Side chain by side chain: a minibinder for a prefoldin beta-like protein

An arginine sits between a phenylalanine and a methionine on one strand of our target, a positive charge in an otherwise greasy stretch. The target is a prefoldin beta-like protein from the Pezizomycotina fungi, and its partner here is a 67-residue minibinder.

Target sequence: MASQAQLKKQQELQTTYQNYKNTLQTIASKIGDIEQEAEEHKLVLETLQPLSGDRKCFRMINGVLTERTVKEVVPILQTNSDGLKKALEELVKQYKLKQDEMEKWKKKNNVQVVQQPGQ

Starting binder: GPARRSSDRVEIILVLGPDGDPARAKVVQPLGSRRATRRAIRRALPQARDHPAVRRALRALLRELNQ

This is the structural model for those sequences.
Amino acid sequence: MASQAQLKKQQELQTTYQNYKNTLQTIASKIGDIEQEAEEHKLVLETLQPLSGDRKCFRMINGVLTERTVKEVVPILQTNSDGLKKALEELVKQYKLKQDEMEKWKKKNNVQVVQQPGQ
Amino acid sequence: GPARRSSDRVEIILVLGPDGDPARAKVVQPLGSRRATRRAIRRALPQARDHPAVRRALRALLRELNQ
Repeated sequence: MASQAQLKKQQELQTTYQNYKNTLQTIASKIGDIEQEAEEHKLVLETLQPLSGDRKCFRMINGVLTERTVKEVVPILQTNSDGLKKALEELVKQYKLKQDEMEKWKKKNNVQVVQQPGQ
Repeated sequence: GPARRSSDRVEIILVLGPDGDPARAKVVQPLGSRRATRRAIRRALPQARDHPAVRRALRALLRELNQ
């Protein structure tokens, strides 16, 4: 029969492991969101870049519609796309660092993963 | 600043064709915002009063989002 101290330690380890998994899942979700937004910007830029800079377009931001030209819109989209790429690189780095931190913690504490998906 | 999304911003770009008909290219802000995108399109429709092709394109997008 495990002591009360051993049971409490097991509960604390399980809580810590769940916190690691939750953080990794949050970072992965943000990565997915940014990847999709970056792909959307890439596709629009590919469509706009061969067009005349004077080609009329309409930019809608939060329901406000404004008349613009391709020349005005392309630099804005390119700046946003570059920022998304940098944010993605940083999140991938954070994911790897957190994953490595979890694996070191698991080895240090002899944690064995229970085969229970989704937790 | 970085392009990390820090606000729930809806942005759509509609490009008119060489003869004035719309040829569409769009950037829609983030995926969890279908409801926000529908609201933004509905708010924009009256502003396209003088641009029937733009209104048609916005209504088509709204129909797509309702599926």

The binder's first strand pairs with that stretch through backbone hydrogen bonds to target K56, F58 and M60, while its first helix lies against the target's turn at N62 and G63. All structures and outcomes here are a model's predictions of binding, computed rather than measured. Each design edits the baseline, meaning the best binder so far.

E11K scores level with the baseline and is set aside. Binder E11, on the first strand, forms a salt bridge with that arginine, target R59, whereas lysine only grazes target M60, I61 and N80. Binder R9 also stops crowding R59 with its positive charge, which may offset the lost bridge.

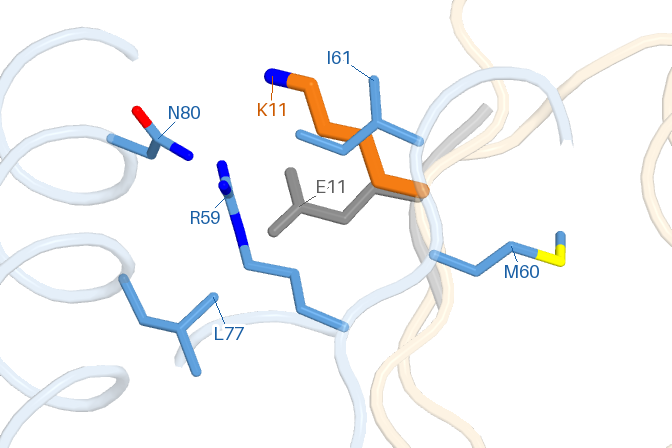
E11K, with the old side chain in gray, the new one in orange, and target residues including R59, M60 and I61 in blue. Each close-up shows one of several predicted models, with close polar atoms joined by dashes; some don't hold up in repeat predictions, and the text doesn't count them.

R9I leaves the predicted chance of binding about where it was. Isoleucine in this binder loop removes the like charge near target R59 and brushes target I61 and N62. Binder E11 stops resting against R59, however, so a small gain and a small loss may cancel.

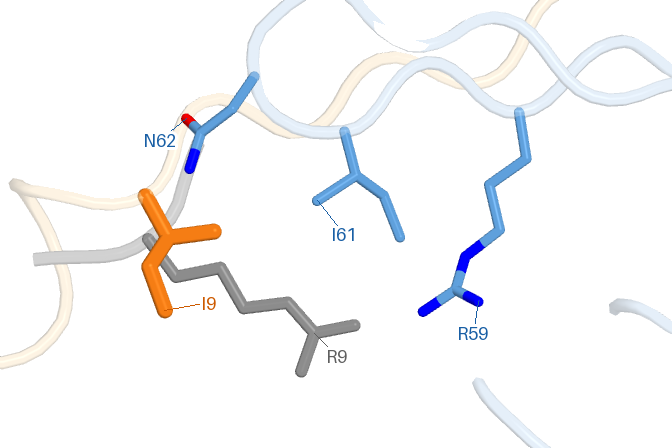
R9I beside target R59, I61 and N62.

With L14W, the design scores neither above nor below the baseline. This first-strand position keeps its backbone hydrogen bond to target F58, so there seems to be room for a large ring. Elsewhere, binder V54 gains contact with target L65, and binder E11 loses its packing against target R59.

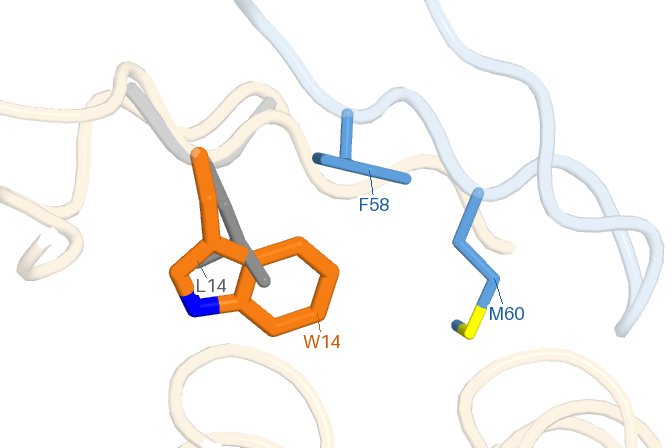
L14W with target F58 and M60.

A3L makes no real difference to the score. Alanine in the binder's opening loop has no lasting contact, while leucine reaches target A87. A contact from a probably mobile tail may be worth little.

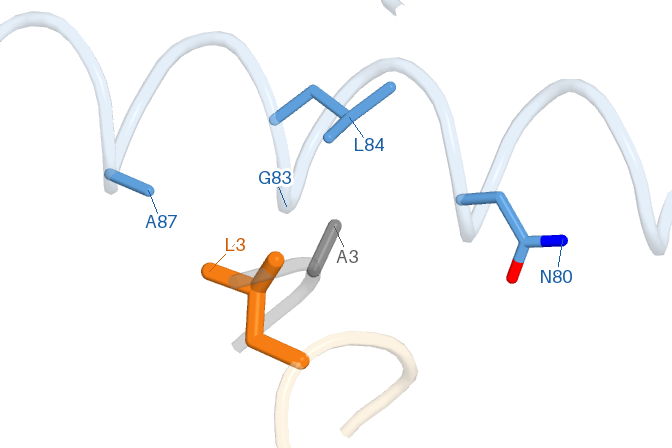
A3L near target N80, G83, L84 and A87.

L16Y is about as likely to bind as the baseline, by the model. At the end of the binder's first strand, leucine lies against target K56 and F58 and makes backbone hydrogen bonds with R55 and K56. Tyrosine retains only the K56 bond, and the contacts do not explain why that costs so little.

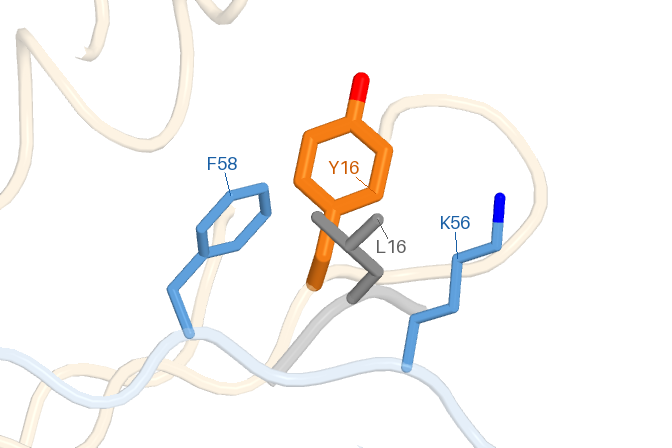
L16Y alongside target K56 and F58.

K26Q scores above the starting design and becomes the baseline. On the binder's second strand, lysine skims target E40 and V44, while glutamine skims T47 instead. Binder E11 also loses its packing on target R59, though the salt bridge stays. These faint changes offer no clear reason for the gain.

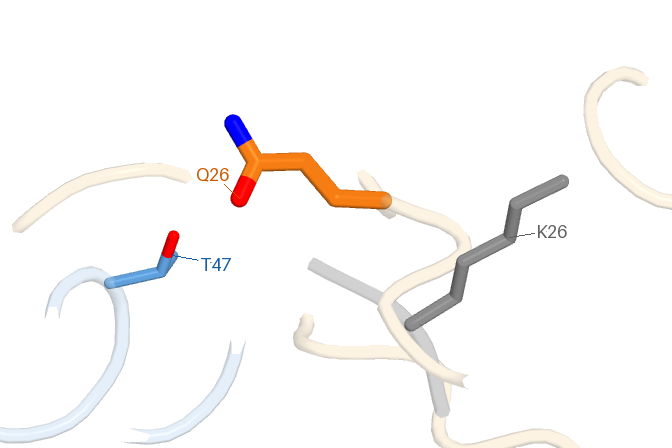
K26Q near target T47, with the old binder laid onto the new pose.

By the model, L16S is less likely to bind. Leucine's contacts with target R55, K56 and F58 give way to a complex that cannot be placed reliably. Since tyrosine is tolerated here, the position may need a bulky side chain to steady the end of the strand.

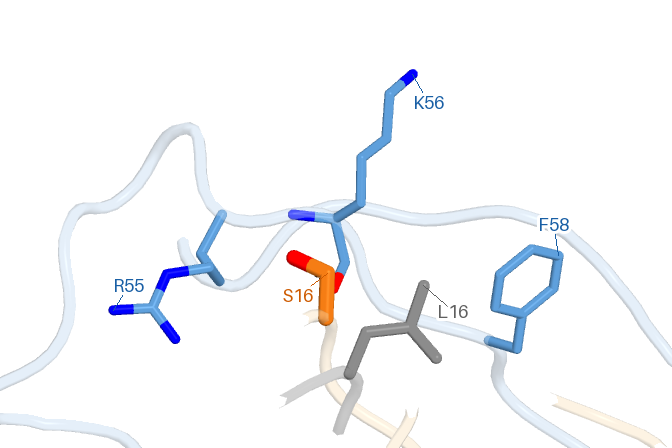
L16S with target R55, K56 and F58.

E11R falls below the baseline. Arginine leans on target I61, but it replaces the salt bridge to target R59 with a close pair of positive charges. Lysine gives up the same bridge without penalty on the earlier baseline, so the likelier problem is how near arginine brings its charge to R59.

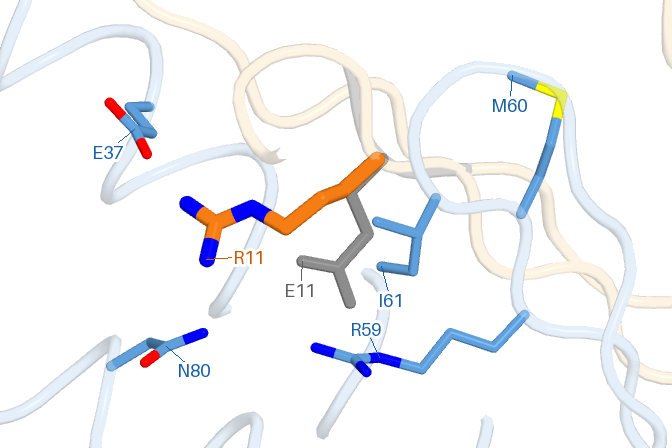
E11R among target residues including E37, R59 and I61.

The model rates A40M less likely to bind. Alanine on the binder's first helix nestles against target M60 and N62, while methionine touches N62 and G63 and loses M60. The longer side chain may keep the helix from sitting snugly on the turn.

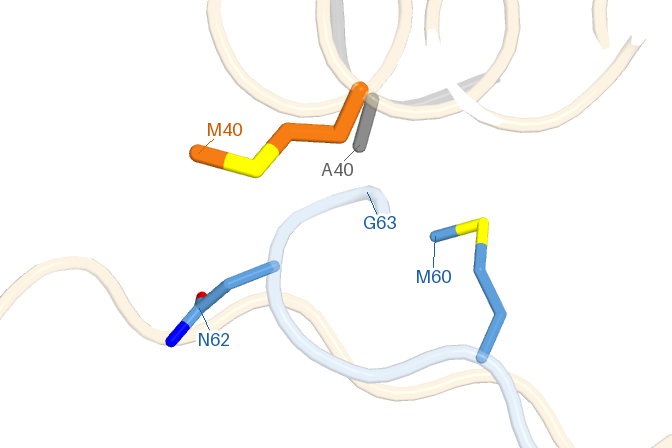
A40M at target M60, N62 and G63.

I13E scores below the baseline. Isoleucine on the binder's first strand presses against target R59 and V73. Glutamate gains a salt bridge to R59 and touches target L77, but loses V73. Putting a charge among these nonpolar side chains probably costs more than the bridge repays.

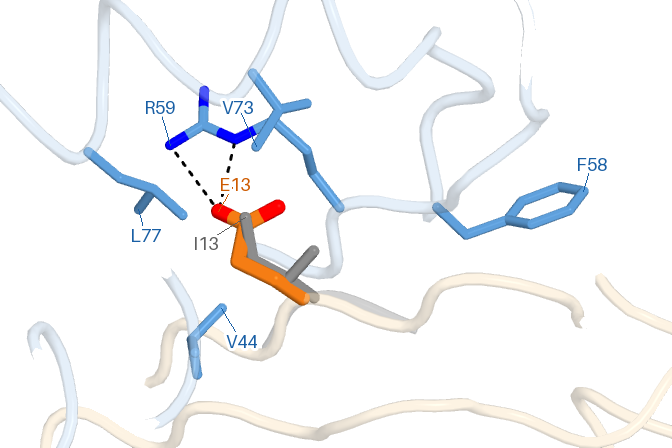
I13E with target residues including R59, V73 and L77.

R43H ties with the baseline, near enough, and is not kept. Both side chains on the binder's first helix rest against target G63, which suggests that this contact does not depend on arginine's length or charge.

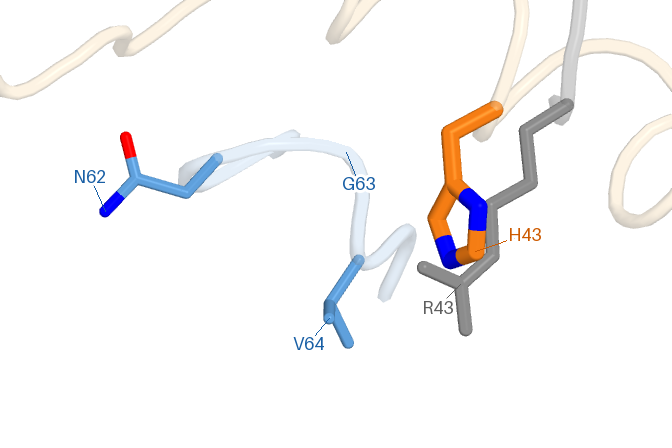
R43H next to target N62, G63 and V64.

After P18N, the score is essentially unchanged. Proline in the loop following the binder's first strand only just reaches target R55, and asparagine forms a hydrogen bond to it. Such a bond may gain little if water can serve both partners equally well.

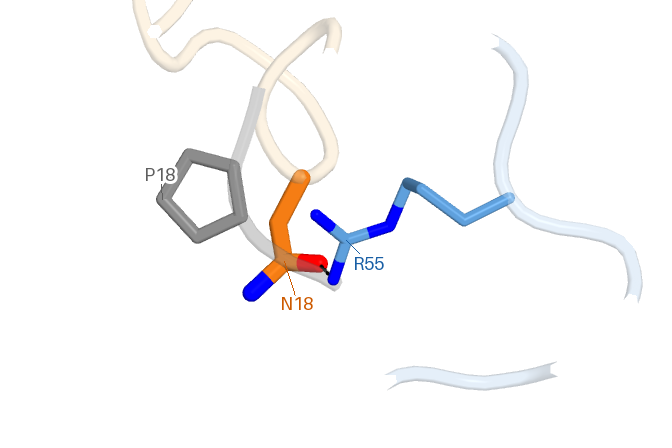
P18N and target R55, with the old binder superimposed on the new pose.

P30L is more likely to bind, by the model, and the baseline becomes K26Q+P30L. Proline on the binder's second strand touches target E37, yet leucine has no steady target contact, so direct packing does not explain the result. Binder V10 does gain contact with target M60. Proline lacks a backbone amide hydrogen and often distorts strands, so replacing it may help the binder's own sheet.

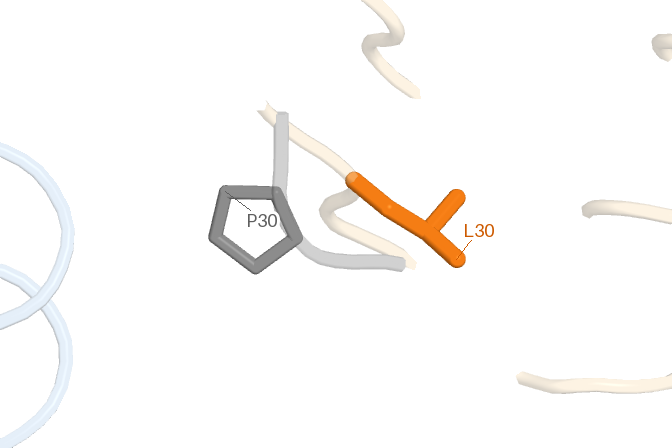
P30L, with the old binder laid onto the new pose and no target residue close enough to draw.

L14F scores on a par with the new baseline, so leucine stays. Either side chain lies against target F58, with the backbone hydrogen bond intact. Binder V54 picks up target L65 while binder V10 lets go of target M60, possibly an even trade.

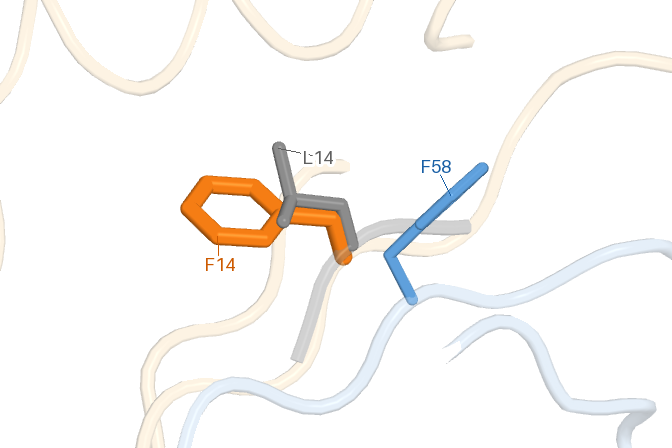
L14F beside target F58.

L14K lands far below the baseline. Where leucine has both packing and a backbone bond with target F58, the lysine design has no dependable predicted arrangement. Leucine, phenylalanine and tryptophan all serve here, so the site appears flexible about size but intolerant of a charge within the paired strand.

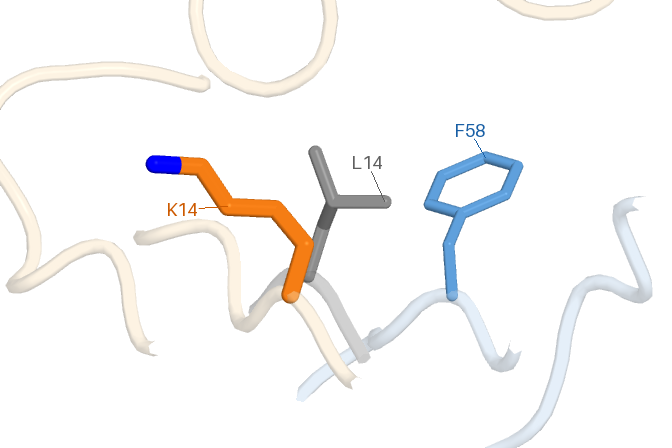
L14K beside target F58.

V28L is far more likely to bind, by the model, and is carried forward. Valine on the binder's second strand hardly reaches V44, T47 and L48 on the target's helix, whereas leucine, one carbon longer, settles against all three. Binder L30 now meets target H41 and V44, and binder I13 gains target C57 while losing L77. Binder R9 no longer crowds target R59, and binder V10 loses target M60. The extra reach probably seats the second strand on this largely nonpolar surface.

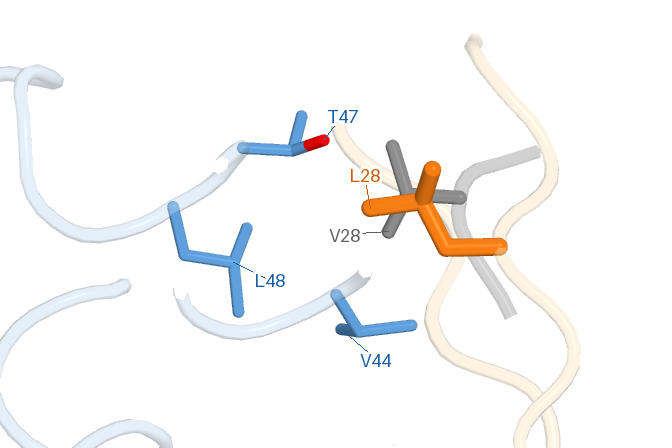
V28L with target V44, T47 and L48.

The best design overall is K26Q+V28L+P30L, which scores far above the start and has a confidently predicted interface. All three edits lie on the binder's second strand.

Final binder: GPARRSSDRVEIILVLGPDGDPARAQVLQLLGSRRATRRAIRRALPQARDHPAVRRALRALLRELNQ

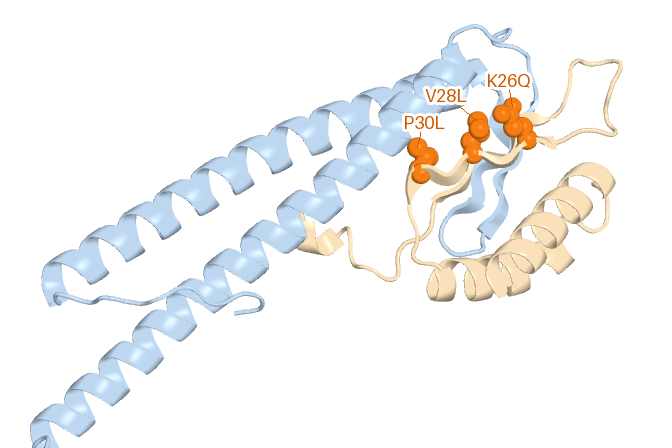
The whole final complex, with the target in pale blue, the binder in pale orange, and side chains that differ from the start as orange spheres.

For this target, the predictions favor a binder strand whose backbone, at positions 10, 12, 14 and 16, pairs with target N62, M60, F58 and K56. Along it, they favor a hydrophobic or aromatic side chain at 14, a bulky one at 16, and nonpolar isoleucine at 13 facing target V73. Glutamate at binder position 11 suits target R59, although the salt bridge appears dispensable. On the binder's first helix, small alanine at 40 fits the target's turn.

On the binder's second strand, the predictions favor leucine at 28 to cover target V44, T47 and L48, along with leucine over proline at 30 and, for unclear reasons, glutamine over lysine at 26. The binder choices they disfavor are lysine at 14 above all, then glutamate at 13, serine at 16, arginine at 11 and methionine at 40.